# Substitutions in an antibody Fv against a Nitrospira AraC/XylS-type protein

A glutamate on a short loop between two helices stood at the centre of the binding site, within reach of both antibody chains. It belonged to the target, an HTH araC/xylS-type domain-containing protein from Nitrospira sp. KM1.

Target sequence: MGIPFSQYLTSIRITKAKLLLTGEGLSVTDVATMLGFSDSFAFSHFFKRIEGCSPSAFKRRQTSRYDLNYKMMAL

Starting Fv: VH: EVQLVESGGDLVKPGGSLKLSCAASGFPFSVYYMSWVRQTPDKRLEWVATIKHDGSSTYYPDTVKGRFTISRDNAKNTLYLQMSSLKSEDTAMYYCTRALYLEDSDWILYTYWGQGTSVTVSS VL: NIMMTQSPSSLAVSAGEKVTMNCKSSQSLLNSKIKKDVLAWYQQKPGQSPKLLIYWASSRRSGVPDRFTGSGSGTDFTLTISSVQTEDLAVYYCHQGLSVSSSTFGGGTKLEIK

Co-folded model of the target and the binder:
């Protein structure tokens, strides 16, 4: 038995969020827009629920540790 | 850091063929759409080809469709452009680019560019 | 095919001056799903490859100085440099990316510093 379809979709969305936050030089607000969230607050809540930290905190850590944390992203 | 290094540009005769390569590093190559964009001697920029992250879809403007083939080898982190039936108007600097493309909304940007490789088509 | 027209083709200004350059598309660049104009500005300094400055008409890419401002909507767009620096010597290209198969650049505006 695989994972539920809704949980599968959530894993895809979080993976896309991580790639957009770290790889493209985009604001958190624009990443939220690209992923279809109504605002950056809704995106931040979603992201923190799954990852345990805010998108801004993730982007800051990943920027300072970009090469080391790259392999930890789920694809 | 993101790096894109093109190679394979050369002087070729009209009607000839040439294969360009782009070595990618510093990012997860296999998750990104990639494109070729060229700059002609008059400094105009022209999109040439785009390929989906898994290689399953390719896109071309009418100016090169049927003559150029974009491909990729994700195991080697390498993008290719096979050019055939070359014409003098194909003379340009060819840039490898990393595209930002989201299928759900269908719009595209070129967020990183290589340094280019020069192709000259002349008798 | 979407035509992109830039003006002027070239201009020269002194450092510290304000510069405005224009881009007009033959069709609206509004993407209805994201409610954004898919208009980008690229900077190409002498001897270098192009670099993305502005996306979605007005969003500055991270690391781009705030003296660069993109504005406009629909078919008419403007790039403004509020106080030109010597390192801003470049050709500036506008670009529409309305789909994976529709991507065109303007002819460029060459900025020179006196």
């Amino acid at each position: 038995m695989g994972i539920p379809f809704s949980q599968y979709l959530t894993s895809i969305r979080i993976t896309k969020a991580k790639l957009l936050l770290t790889g493209e030089g985009l604001s958190v607000t624009d990443v939220a827009t690209m992923l279809g969230f109504s605002d950056s607050f809704a995106f931040s809540h979603f992201f923190k629920r799954i990852e345990g930290c805010s998108p801004s905190a993730f982007k800051r850590r990943q920027t300072s540790r970009y090469d080391l944390n790259y392999k930890m992203m789920a694809l | 850091e993101v790096q894109l290094v093109e190679s394979g540009g050369d002087l070729v005769k009209p009607g000839g063929s040439l294969k360009l390569s782009c070595a990618a590093s510093g990012f997860p190559f296999s998750v990104y759409y990639m494109s070729w964009v060229r700059q002609t001697p008059d400094k105009r920029l022209e999109w040439v080809a785009t390929i989906k992250h898994d290689g399953s879809s390719t896109y071309y403007p009418d100016t090169v469709k049927g003559r150029f083939t974009i491909s990729r080898d994700n195991a080697k982190n390498t993008l290719y452009l096979q050019m055939s039936s070359l014409k003098s108007e194909d003379t340009a600097m060819y840039y490898c680019t990393r595209a930002l493309y989201l299928e759900d909304s269908d719009w595209i940007l070129y967020t990183y560019w290589g340094q280019g490789t020069s192709v000259t088509v002349s008798s | 095919n979407i035509m992109m027209t830039q003006s002027p083709s070239s201009l020269a200004v002194s450092a510290g001056e304000k510069v405005t350059m224009n881009c007009k598309s033959s069709q609206s660049l509004l993407n209805s799903k994201i409610k954004k104009d898919v208009l980008a500005w690229y900077q190409q300094k002498p001897g270098q490859s192009p670099k993305l400055l502005i996306y979605w008409a007005s969003s500055r890419r991270s690391g781009v100085p705030d003296r660069f401002t993109g504005s406009g909507s629909g078919t008419d767009f403007t790039l403004t440099i509020s106080s030109v620096q010597t390192e801003d010597l470049a050709v500036y290209y506008c670009h529409q990316g309305l789909s994976v198969s529709s991507s065109t650049f303007g002819g460029g505006t060459k900025l020179e510093i006196k």

All structures and binding outcomes were computed, and none was tested by experiment. Numbering is sequential along each chain. Binder residues are labelled heavy or light, and all others are the target's.

Initially, heavy Arg98, heavy Thr111 and light Arg61 surrounded that glutamate, Glu24. Light Tyr55 and light Ser59 hydrogen-bonded to Asp30, while heavy Leu102, heavy Trp107 and light Trp56 covered Met34. Each candidate was made from the best design so far, the parent sequence, and compared with it.

## Heavy Val31Ile, heavy Thr111Asn, light Ser59Asn

Heavy Val31 grazed Leu19 and Leu75, while heavy Thr111 and light Ser59 hydrogen-bonded to Glu24 and Asp30, respectively. The candidate ranked far worse and could not be placed reliably. Disturbing two hydroxyl bonds to carboxylates may have been responsible.

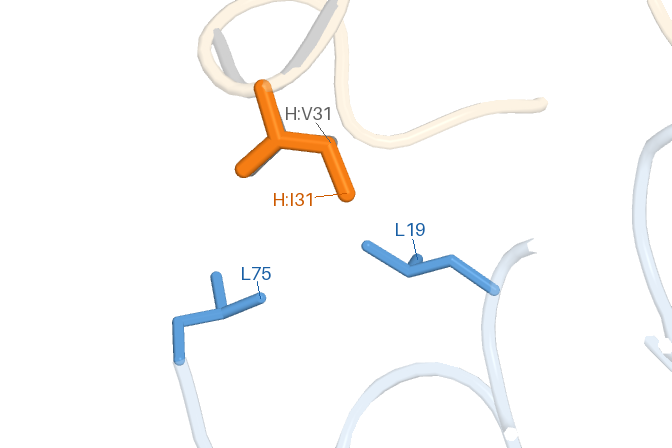
Heavy Val31Ile is overlaid on the parent pose near Leu19 and Leu75, with the old side chain gray, the new one orange and target residues blue. Only one of the repeated predictions is pictured each time, with dashes for its possible hydrogen bonds; the text follows the consensus of the predictions, so the two can differ.

## Heavy Phe27Tyr, Arg98Thr and Tyr112Leu

Heavy Arg98 formed a salt bridge with Glu24 and bonded to the Gly23 backbone. Heavy Phe27 brushed Tyr66, and heavy Tyr112 brushed Gly23. Predicted binding was far worse, with no dependable pose. Losing the positive charge beside Glu24 was a plausible cause.

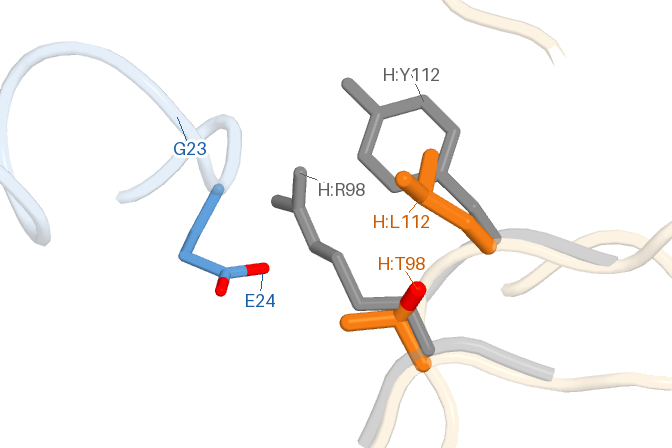
Heavy Arg98Thr and Tyr112Leu are overlaid on the parent pose beside Gly23 and Glu24.

## Heavy Val31Gln, Arg98Lys and Asp106Lys

Heavy Val31 scarcely reached Leu19 and Leu75, heavy Arg98 held Gly23 and Glu24, and heavy Asp106 had no lasting contact. This candidate ranked better and became the parent sequence.

In a shifted pose, heavy Gln31 rested against Leu19, and heavy Lys98 kept the salt bridge without the Gly23 bond. Heavy Tyr32 gained a bond to the Leu19 backbone. Heavy Leu100 left Glu24 and, with heavy Leu102, reached Leu20. Broader coverage of these target leucines probably helped, though no single substitution could be credited.

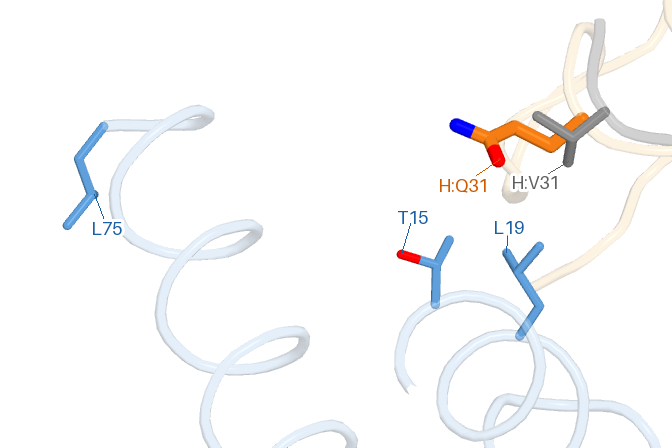
Heavy Val31Gln is shown with Thr15, Leu19 and Leu75.

## Heavy Asp104Phe, light Ser62Leu

Heavy Asp104 formed a salt bridge with Lys16, and light Ser62 shared a backbone hydrogen bond with Gly25. The pair was predicted to bind worse. Heavy Phe104 lay against Gly36, light Leu62 kept the backbone bond, and packing increased at Thr33 and Met34. The added nonpolar contact apparently did not make up for the lost charge pair.

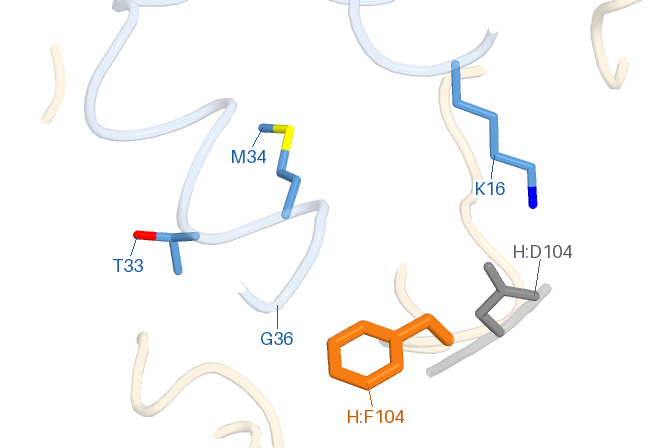
Heavy Asp104Phe appears with Lys16, Thr33, Met34 and Gly36.

## Light Tyr55Arg and Ser62Thr

Light Tyr55, a framework residue, lay across Leu26 and Asp30 and hydrogen-bonded to Asp30 and the Ser27 backbone. Light Ser62 held Gly25. The result ranked far worse, and its pose was uncertain. Although arginine complements aspartate in charge, it presumably could not reproduce the ring's fit.

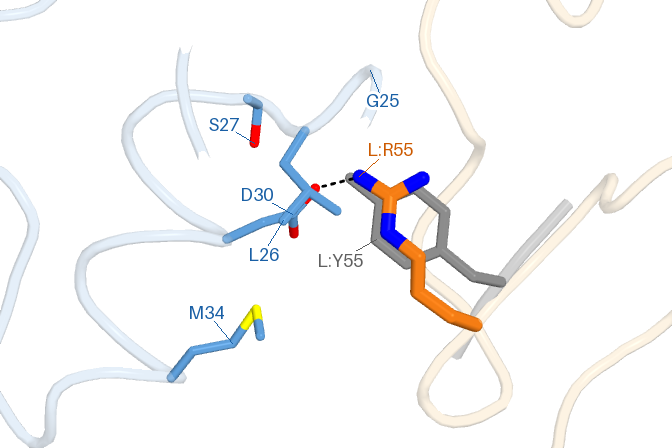
Light Tyr55Arg is shown near Leu26, Ser27 and Asp30.

## Light Tyr55Phe and Ser62Arg

These substitutions removed the light Tyr55 hydroxyl, partner to Ser27 and Asp30, and enlarged light Ser62 beside Gly25. Binding was predicted to be far worse, and no reliable pose emerged. The ring alone may have been insufficient, although light Arg62 could also have interfered.

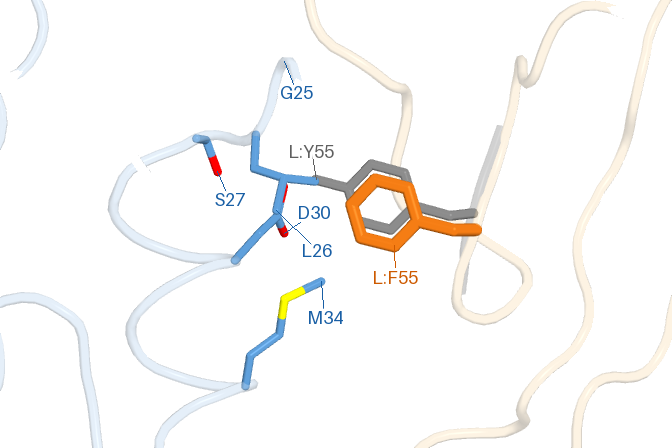
Light Tyr55Phe is shown near Leu26, Ser27 and Asp30.

## Heavy Asp104Gln, light Trp56His

Heavy Asp104 paired with Lys16, while light Trp56 spanned Asp30, Thr33 and Met34. This candidate ranked far worse. Light His56 reached only Met34, and heavy Gln104 merely skimmed Met34 and Leu35. The smaller ring and missing salt bridge likely outweighed a new bond from heavy Ser105 to the Met34 backbone.

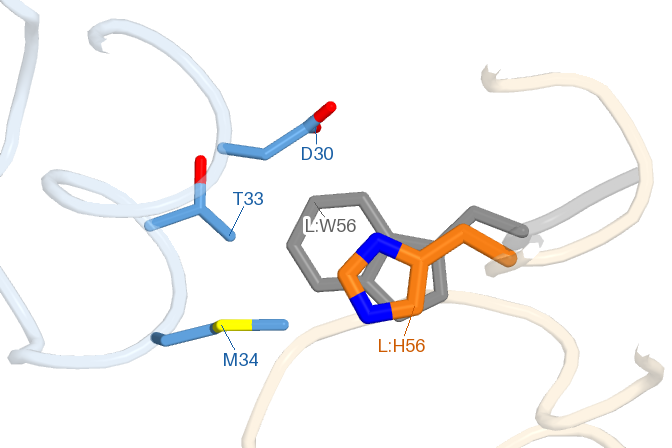
Light Trp56His appears beside Asp30, Thr33 and Met34.

## Heavy Lys98Arg, light Tyr55Lys

Heavy Lys98 paired with Glu24, and light Tyr55 engaged Leu26, Ser27 and Asp30. The combination was predicted to bind far worse and gave no trustworthy pose. Every replacement of light Tyr55 had ended this way, suggesting that it mattered, though it was never changed alone.

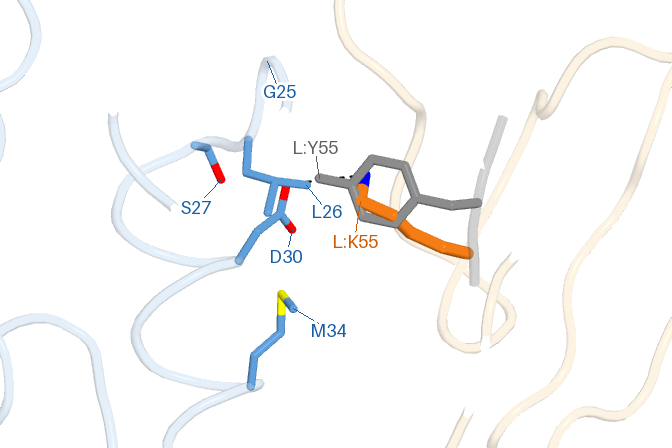
Light Tyr55Lys is shown near Leu26, Ser27 and Asp30.

## Heavy Gln31Asn, heavy Thr111Met, light Arg61Lys

Heavy Gln31 touched Leu19, heavy Thr111 hydrogen-bonded to Glu24, and light Arg61 bonded to that glutamate's backbone. Together the substitutions ranked far worse.

The pose moved, and heavy Asn31 added a bond to the Met73 backbone. However, heavy Met111 and light Lys61 made neither Glu24 hydrogen bond, and light Tyr55 lost its bond to Ser27. New contacts near the target's C-terminus seemed a poor exchange for those on the loop.

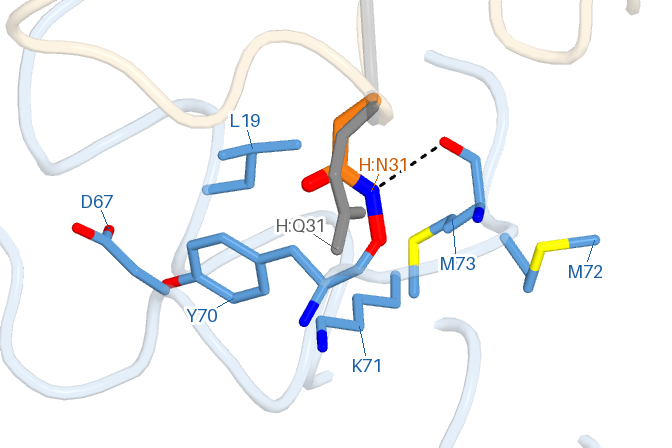
Heavy Gln31Asn is shown near Leu19 and Met73, with the parent overlaid on the new pose.

## Heavy Thr111Asp and Tyr112Phe

Heavy Thr111 bonded to Glu24, and heavy Tyr112 by now bonded to the Gly23 backbone. The candidate ranked far worse, with no convincing placement. Both hydroxyls were gone, and the new carboxylate probably repelled Glu24.

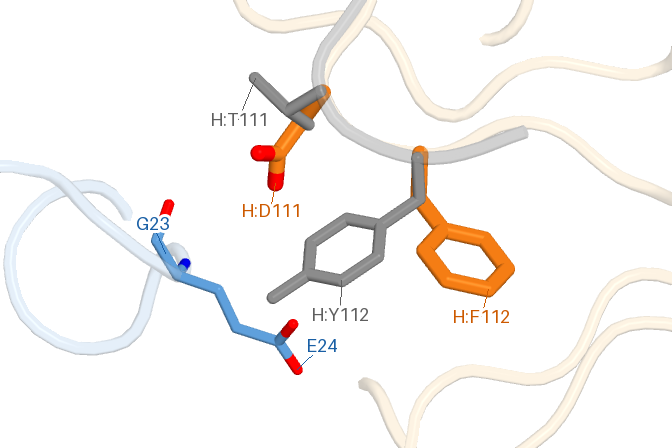
Heavy Thr111Asp and Tyr112Phe appear beside Gly23 and Glu24.

## Heavy Leu102Arg and Tyr112Asn

Heavy Leu102 nestled against Leu20 and Met34, and heavy Tyr112 held Gly23. Predicted binding became far worse. Heavy Arg102 bonded to the Met34 backbone but sat near the like-charged Lys16, while heavy Asn112 made no steady contact. The Lys16 salt bridge and hydrogen bonds to Leu19 and Glu24 also disappeared. Charge probably suited this hydrophobic patch poorly.

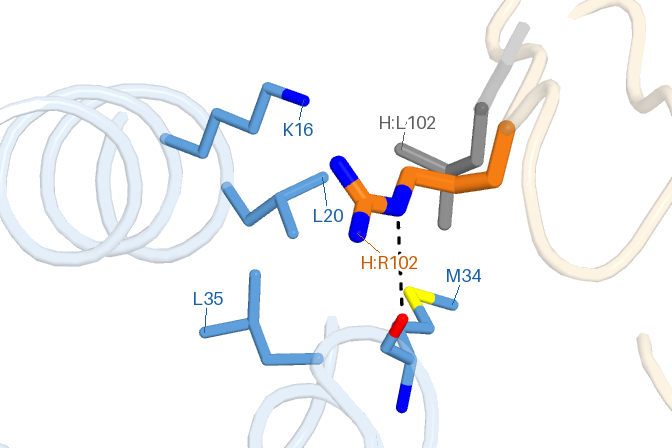
Heavy Leu102Arg is shown among Lys16, Leu20, Met34 and Leu35.

## Heavy Ser105Gln, light Ser62Asp

Heavy Ser105 had no persistent partner, and light Ser62 lay against Gly25. Predicted to bind better, this candidate became the parent sequence.

The pose shifted, and heavy Gln105 packed against Met34 and bonded to its backbone. Light Asp62 retained the Gly25 contacts and added a salt bridge with Lys59. Either new polar interaction, or both, could have explained the gain.

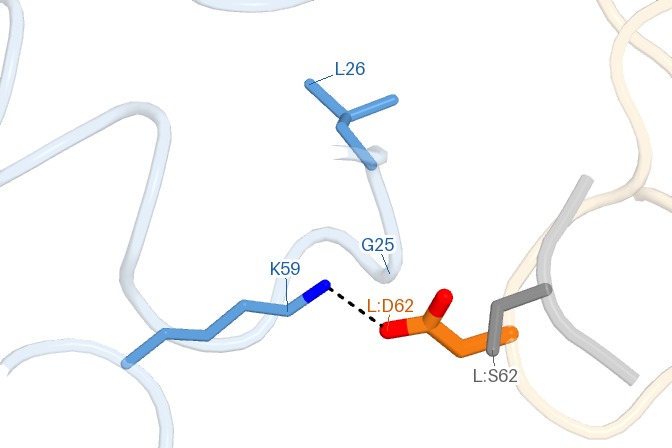
Light Ser62Asp appears with Gly25, Leu26 and Lys59.

## Heavy Lys98Arg, Leu102Phe and Gln105Ile

Heavy Lys98 paired with Glu24, heavy Leu102 touched Met34, and heavy Gln105 bonded to the Met34 backbone. The ranking was far worse. Heavy Arg98 regained Gly23, and heavy Phe102 reached Leu20, Met34 and Leu75, but heavy Ile105 could only pack against Met34. Heavy Tyr112 lost Gly23, and heavy Asp104 lost Lys16. Extra bulk apparently did not compensate for the missing polar bonds.

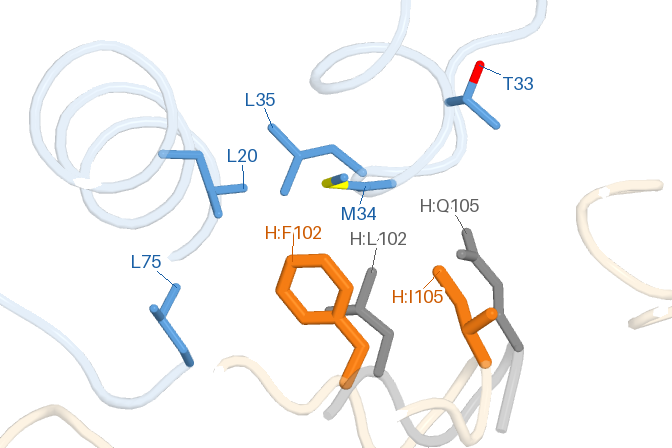
Heavy Leu102Phe and Gln105Ile are shown near Leu20, Met34 and Leu75.

## Heavy Lys98Arg, light Asp62Ser

Heavy Lys98 and light Asp62 formed salt bridges with Glu24 and Lys59, respectively. Restoring both starting residues ranked far worse. Heavy Arg98 still paired with Glu24 and light Ser62 still held Gly25, but the Lys59 and Lys16 bridges vanished. This hinted that light Asp62 was useful, without separating its effect from that of heavy Lys98.

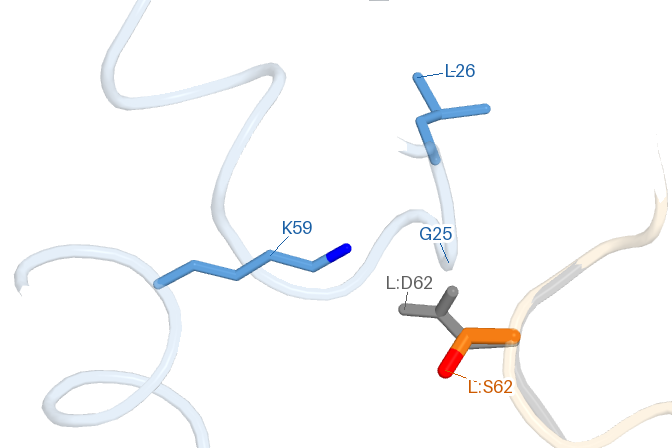
Light Asp62Ser appears with Gly25, Leu26 and Lys59.

## Heavy Leu100Val and Tyr101Arg

Heavy Leu100 leaned on Leu20, while heavy Tyr101 had no stable target contact. The candidate ranked better and became the parent sequence. Heavy Val100 packed against Glu24, heavy Arg101 found no steady partner, and light Ile34 reached Thr33, while the Lys16 bridge was lost. These contacts did not clearly explain the improvement.

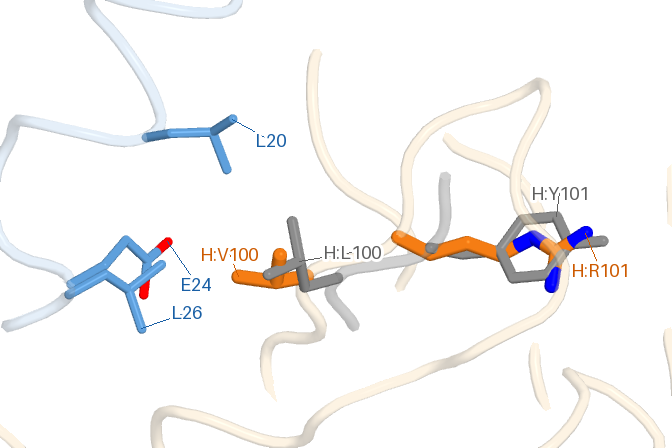
Heavy Leu100Val and Tyr101Arg are shown with Leu20, Glu24 and Leu26.

## The final design and its interface

Best design overall: VH: EVQLVESGGDLVKPGGSLKLSCAASGFPFSQYYMSWVRQTPDKRLEWVATIKHDGSSTYYPDTVKGRFTISRDNAKNTLYLQMSSLKSEDTAMYYCTKAVRLEDQKWILYTYWGQGTSVTVSS VL: NIMMTQSPSSLAVSAGEKVTMNCKSSQSLLNSKIKKDVLAWYQQKPGQSPKLLIYWASSRRDGVPDRFTGSGSGTDFTLTISSVQTEDLAVYYCHQGLSVSSSTFGGGTKLEIK

It carried heavy Val31Gln, Arg98Lys, Leu100Val, Tyr101Arg, Ser105Gln and Asp106Lys, plus light Ser62Asp. It ranked far better than the start, and its interface was predicted with confidence.

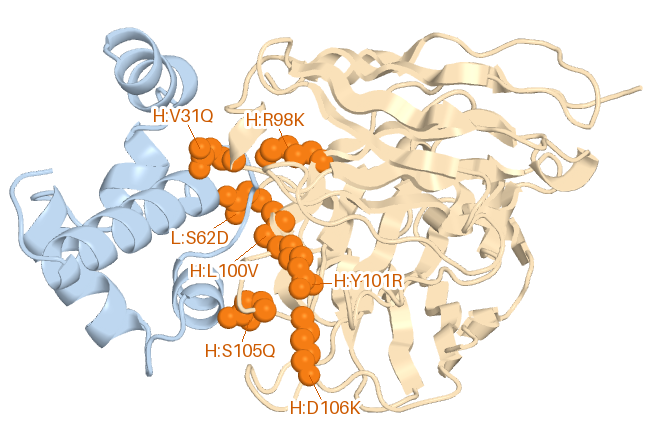
The final complex shows the target in pale blue and the binder in pale orange, with substituted side chains as orange spheres.

The predictions favored a polar grip on the Glu24 loop: lysine at heavy 98, a small hydroxyl side chain at heavy 111, and backbone hydrogen bonds from heavy Tyr112 and light Arg61. Around Asp30 they favored tyrosine at light 55, a broad aromatic ring at light 56 and serine at light 59. Hydrophobic heavy Leu102 and heavy Trp107 suited Met34. At the edges, the preferred designs had glutamine at heavy 31 and heavy 105, beside Leu19 and Met34, and an acid at light 62 facing Lys59.

Candidates were disfavored when they replaced light Tyr55, put like charges near Glu24 or Lys16, or traded polar bonds for nonpolar bulk, although the Lys16 bridge itself was dispensable in the best design. Because substitutions always came in groups, each positional preference remained an inference.